Target, a bacterial methylated-DNA--protein-cysteine methyltransferase: MVPYFTPKVLRIVAQISSGQTLTYQEVAKLAGKPKAYRAVGNILSKNYDPLIPCHRVIRSDGKIGGYNRGTSKKEQLLREEQRR

Starting binder, a nanobody: EVQLVESGGGLVQPGGSLRLSCAASGFTFSVNIMSWVRQAPGKGLEWVATITEDAEQKYYVDSVKGRFTISRDNAKKSLYLQMNSLRAEDTAVYYCARGPIGPGSLLGLRRFDHRGQGTLVTVSS

The site spanned helices and loops of the target. In the binder's CDR1, I33 lay against target I12 and Q15. In CDR2, T50, T52 and Y59 gathered around target L30, while E53 and E56 formed salt bridges with target R11 and K8, respectively. In CDR3, P100 rested on target Q15, I16 and L22, and S105 hydrogen-bonded to target Q20 and T21. Numbering is sequential along each chain rather than by an antibody scheme.

All structures and effects on binding described here were computed, not measured in a laboratory. Each design was built from, and compared with, the best so far, called the working design.

## Design 1: T50V

Variant T50V showed a large gain in predicted affinity. Both threonine and valine lay against target L30. Valine has nearly the same shape but replaces a hydroxyl with a methyl, which probably suited the nonpolar leucine better. T50V was carried forward.

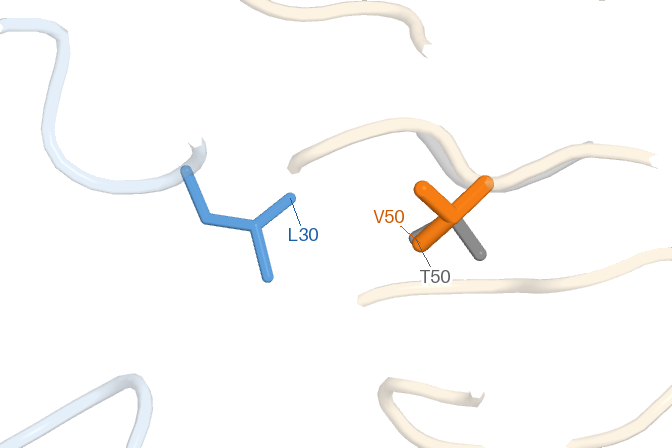
T50V beside target L30, with the old side chain gray, the new one orange and the target blue. Each close-up shows one of several predicted models, with close polar atoms joined by dashes; the text counts only contacts that most of the models share.

## Design 2: E53N/Y59F

The prediction was that E53N/Y59F weakened binding. Binder E53 had hydrogen-bonded to target Q15, whereas asparagine found no lasting partner. Phenylalanine still leaned on target K29 and L30 but, lacking tyrosine's hydroxyl, lost the hydrogen bond to the K29 backbone. Either loss could have mattered, and neither change was kept.

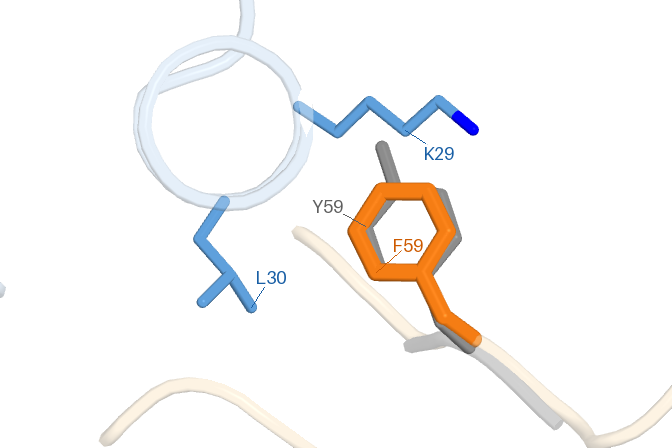
Y59F with target K29 and L30.

## Design 3: I33W/T52K

Introduced into the binder, I33W/T52K severely compromised the modelled affinity. Binder I33 had contacted target I12 and Q15, and binder T52 had met target L30. The variant could not be placed reliably, so its contacts were unknown. Tryptophan may have been too bulky, or lysine's charge unwelcome beside leucine. The pair was dropped.

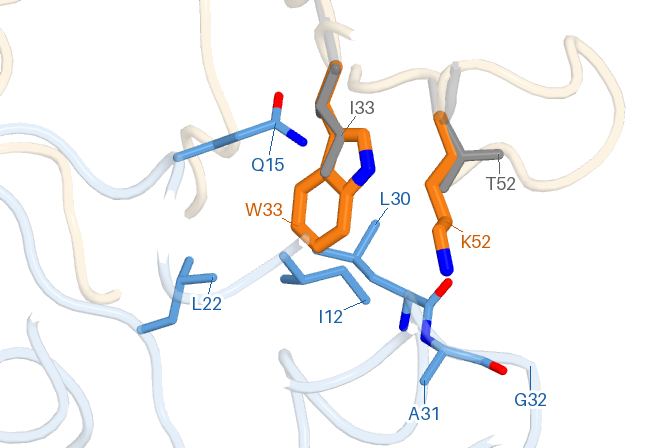
I33W/T52K laid onto the earlier design's pose, near target I12, Q15 and L30.

## Design 4: E53N/P100W

With E53N/P100W introduced, predicted affinity fell sharply. Binder P100 had nestled against target Q15, I16 and L22, and binder E53 had bonded to that same glutamine. No dependable arrangement emerged for the variant, perhaps because tryptophan could not fit where a compact proline ring had sat. The working design stood.

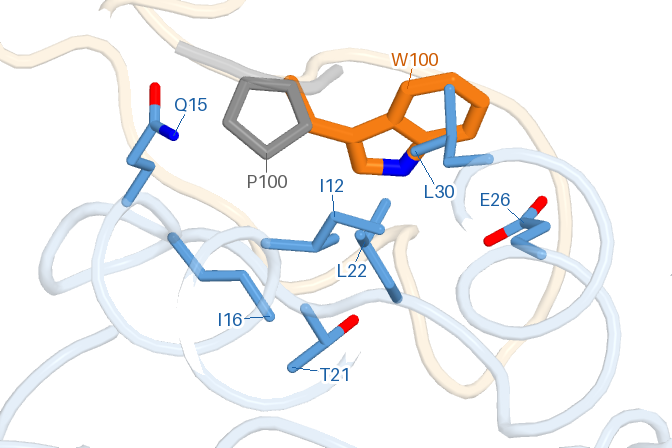
P100W superimposed on the earlier design's pose, among target Q15, I16 and L22.

## Design 5: G104N/L107Q

Carrying G104N/L107Q, the binder was predicted to bind better than the working design. Binder position 104 exchanged a backbone hydrogen bond to target E26 for packing against target T23. Binder L107 had lacked a consistent contact, and glutamine just grazed target Q82. The new packing, or a polar residue at the rim, may have helped. Both changes joined T50V.

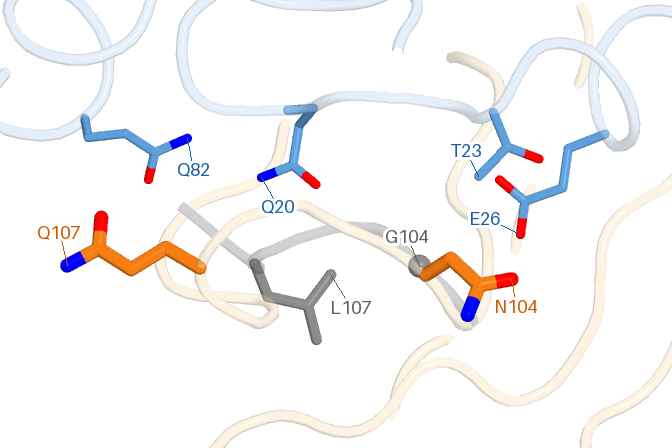
G104N/L107Q with target Q20, T23, E26 and Q82.

## Design 6: G99V/S105R

Variant G99V/S105R showed a large loss in computed affinity. Binder G99 had brushed target Q15, and binder S105 had hydrogen-bonded to target Q20. The new complex was too uncertain to read, but either larger side chain could have crowded or reshaped CDR3. Neither was retained.

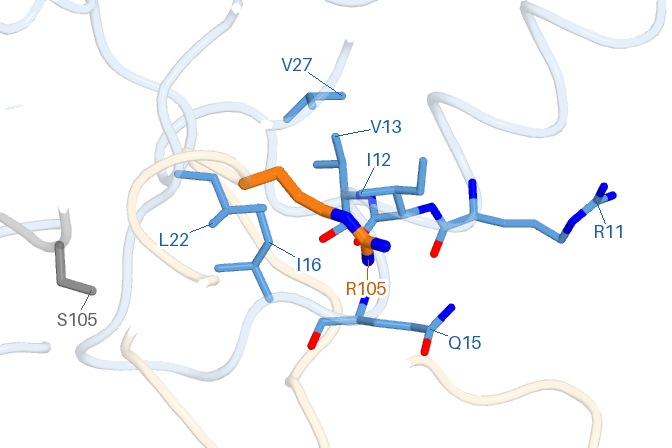
S105R laid onto the earlier design's pose, with target I12, Q15, I16 and L22.

## Design 7: D54N/P103G

D54N/P103G was predicted to weaken binding greatly. Binder D54 had no regular target partner, while binder P103 had rested on target E26. The variant found no convincing placement. Glycine removes both proline's packing surface and its backbone restraint, a plausible cause, though D54N could not be excluded. Both were set aside.

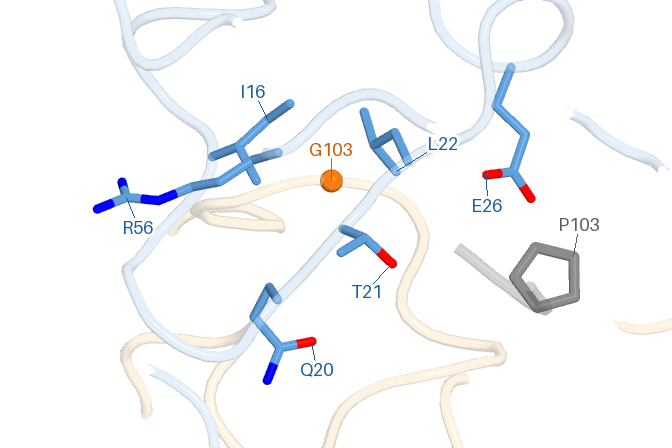
P103G overlaid on the earlier design's pose, with target T21, L22 and E26.

## Design 8: I33F/Q107R

Once in the binder, I33F/Q107R left the expected affinity badly compromised. Binder I33 had fitted against target I12 and Q15, bonding to the latter through its backbone, while binder Q107 only skimmed target Q82. The new contacts could not be trusted. As with I33W, an aromatic ring may have been too large, although neither was tested alone. The pair was discarded.

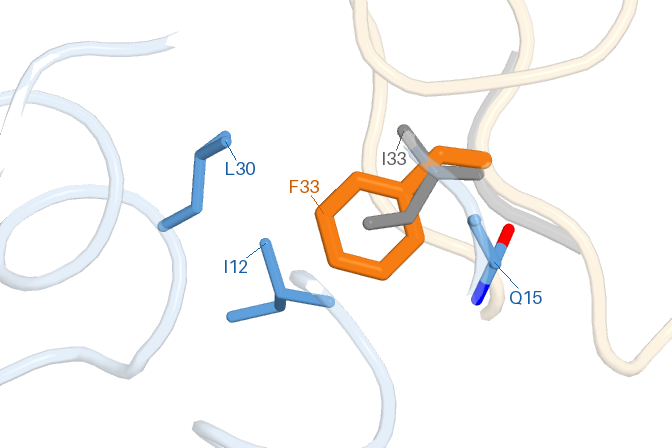
I33F with target I12, Q15 and L30.

## Design 9: Q57D/L106P

With Q57D/L106P introduced, modelled affinity fell. Binder position 57 gave up packing against target L30 and G32 for a salt bridge to target K8. Binder L106 had made no stable contact, and proline only brushed target Q20. The bridge may not have repaid the lost packing, or proline may have strained the loop. Neither change was kept.

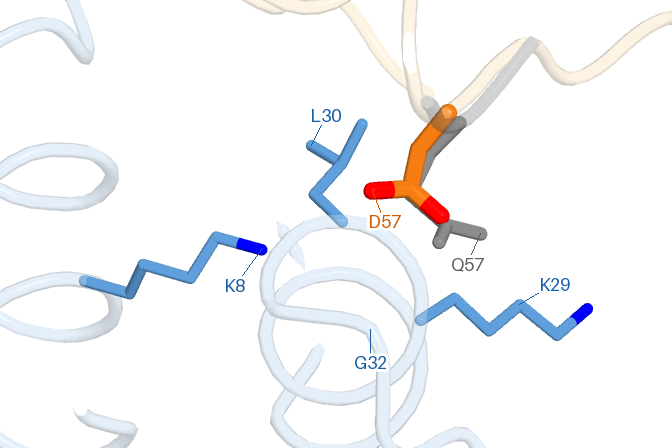
Q57D with target K8, K29, L30 and G32.

## Design 10: N32W/G102S

Carrying N32W/G102S, the binder was expected to bind better than the working design. Binder N32 had scarcely reached target Q15, whereas tryptophan lay against it. Binder G102 had grazed target L22 and E26, whereas serine packed against the leucine and hydrogen-bonded to the glutamate.

Elsewhere, the backbone of binder V31 gained a hydrogen bond to target Q15, and binder R111 gained one to the backbone of target Q82. Target Q15 lost its packing with binder I33 and its bond to binder E53. The firmer contacts probably outweighed these losses, and both changes entered the working design.

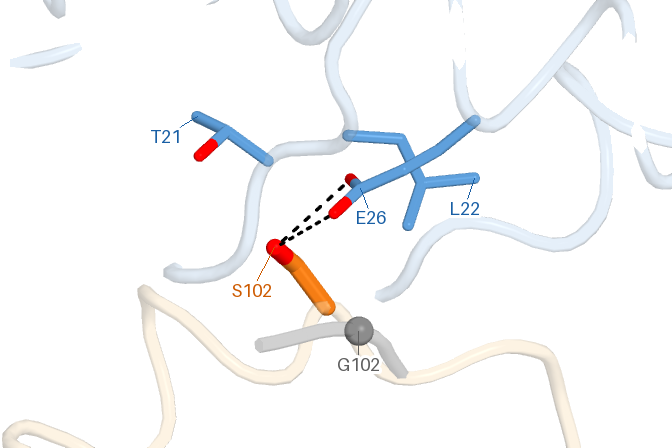
G102S with target T21, L22 and E26.

## Design 11: Q57D/F112K

Variant Q57D/F112K showed a loss in predicted affinity. Aspartate again paired with target K8 instead of resting on target G32, and lysine lost the faint contacts of binder F112 with target S17 and Q20. Binder R111 also released target Q82, while binder R110 came near the similarly charged target R84, a possible repulsion. The working design stayed as it was.

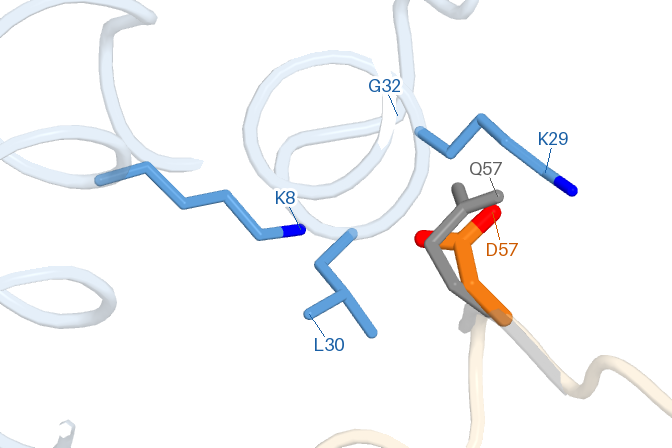
Q57D alongside target K8, L30 and G32.

## Design 12: E53Q/P100R

The prediction for E53Q/P100R was much weaker binding. Binder E53 had formed a salt bridge with target R11, and binder P100 had sat against target Q15 and L22. No reliable complex resulted. Glutamine cannot supply the bridge's negative charge, and arginine was probably too long and polar for proline's place. Both were dropped.

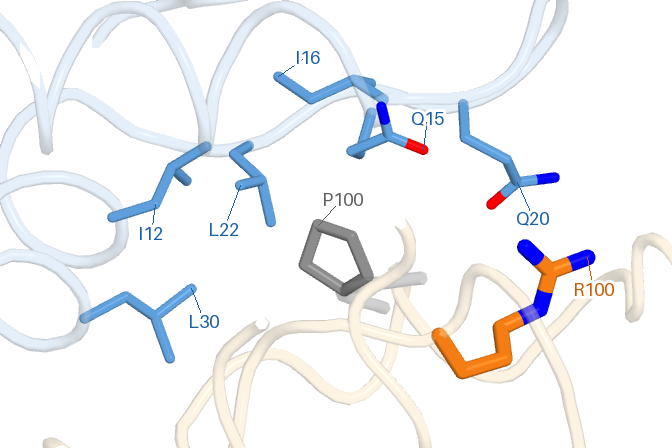
P100R among target Q15, I16 and L22.

## Design 13: T52M/Q57N

Introduced together, T52M/Q57N compromised the computed affinity. Methionine kept threonine's contact with target L30 and also reached target I12, and binder I33 regained its packing against target Q15. The shorter asparagine, however, left target G32 and only skimmed target K8. That loss, or the cost of accommodating methionine, may have outweighed the added packing. Neither change was adopted.

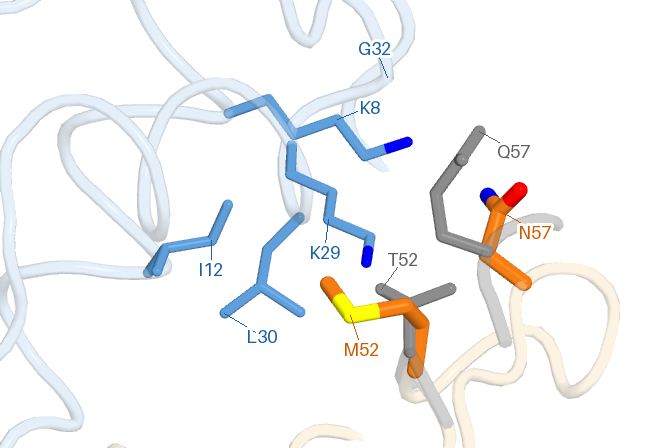
T52M/Q57N with target K8, I12, L30 and G32.

## Design 14: Y59D/P100Y

With Y59D/P100Y introduced, expected affinity dropped steeply. Binder Y59 had held target K29 and L30, and binder P100 had met target Q15 and L22. The variant's placement was uncertain. Aspartate probably could not replace tyrosine's ring and reach, while position 100 again received a bulky residue. The pair was not retained.

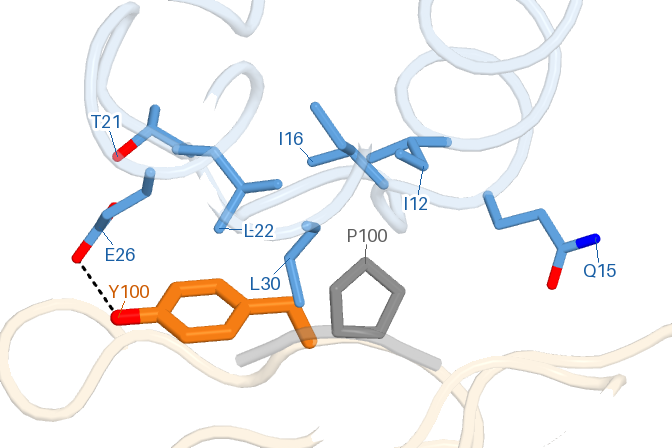
P100Y with target Q15, I16 and L22.

## Design 15: T52W/P103Y

Carrying T52W/P103Y, the binder was predicted to bind far worse than the working design. Binder position 52 left target L30 for target V2, K8, R11 and I12. Tyrosine kept proline's contact with target E26, added a backbone hydrogen bond to it and reached target K29.

The whole binder shifted. Its N104 and Q107 gained hydrogen bonds to target E26 and T21, but its Q57 left target G32 and its Y59 lost hold of target K29. The added bulk seemed to have forced a poorer fit despite the new contacts, and both changes were discarded.

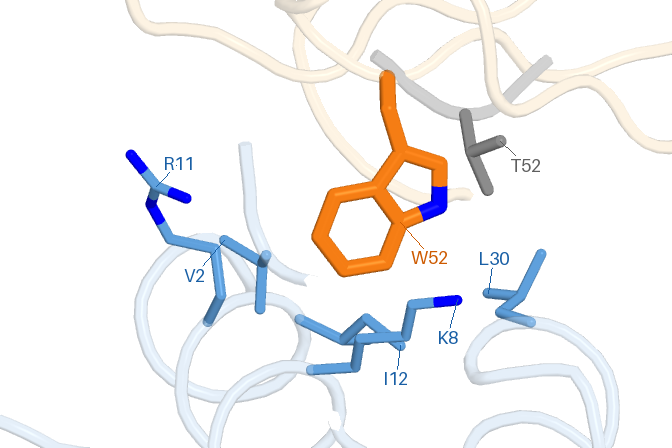
T52W with target V2, K8, R11, I12 and L30.

## Design 16: D54E/S102T

Variant D54E/S102T showed a loss in modelled affinity. Neither acid at binder position 54 engaged the target consistently. Threonine preserved serine's contacts with target L22 and E26 and added packing on the latter, so the local contacts did not explain the result. Binder R111 lost its bond to target Q82, which may have contributed. Neither change was kept.

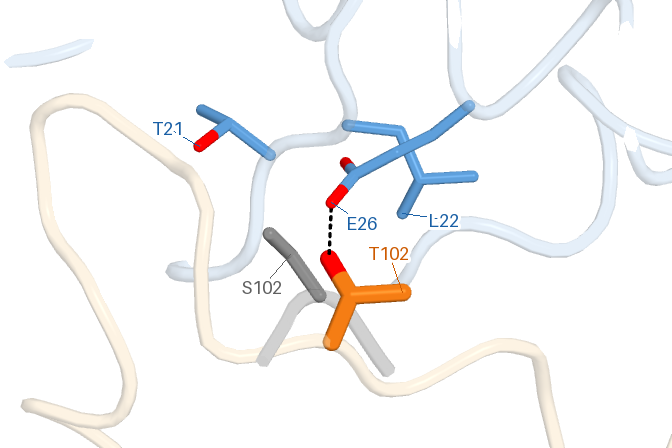
S102T with target T21, L22 and E26.

## The resulting design

The best design overall carried N32W/T50V/G102S/G104N/L107Q and was predicted to bind far better than the start, with a confidently modelled interface.

Its sequence: EVQLVESGGGLVQPGGSLRLSCAASGFTFSVWIMSWVRQAPGKGLEWVAVITEDAEQKYYVDSVKGRFTISRDNAKKSLYLQMNSLRAEDTAVYYCARGPISPNSLQGLRRFDHRGQGTLVTVSS

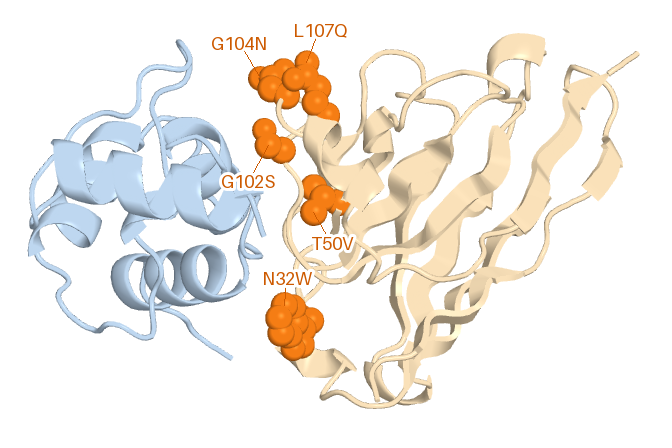
The whole final complex, with the target pale blue, the binder pale orange and the side chains that differ from the start as orange spheres.

## What the predictions favored

Around target L30, the predictions favored compact side chains in the binder: threonine at 52 and nonpolar valine at 50, the only change tested alone. Nearby, binder Y59 supplied a ring for packing and a hydroxyl for the target K29 backbone, Q57 covered target G32, and acidic E53 paired with target R11.

Around target Q15, they favored binder I33 and P100, with aromatic W32 alongside and backbone hydrogen bonds from V31 and I33. Toward target L22 and E26, the preferred binder offered a small hydrogen-bond donor at 102 next to rigid P103, while its R111 held the backbone of target Q82.

The predictions argued against bulky residues at binder positions 33, 52 and 100, against removing the charge at 53 or the tyrosine at 59, and against shortening Q57, even for a salt bridge. Because these cautions all came from paired changes, each remains an inference.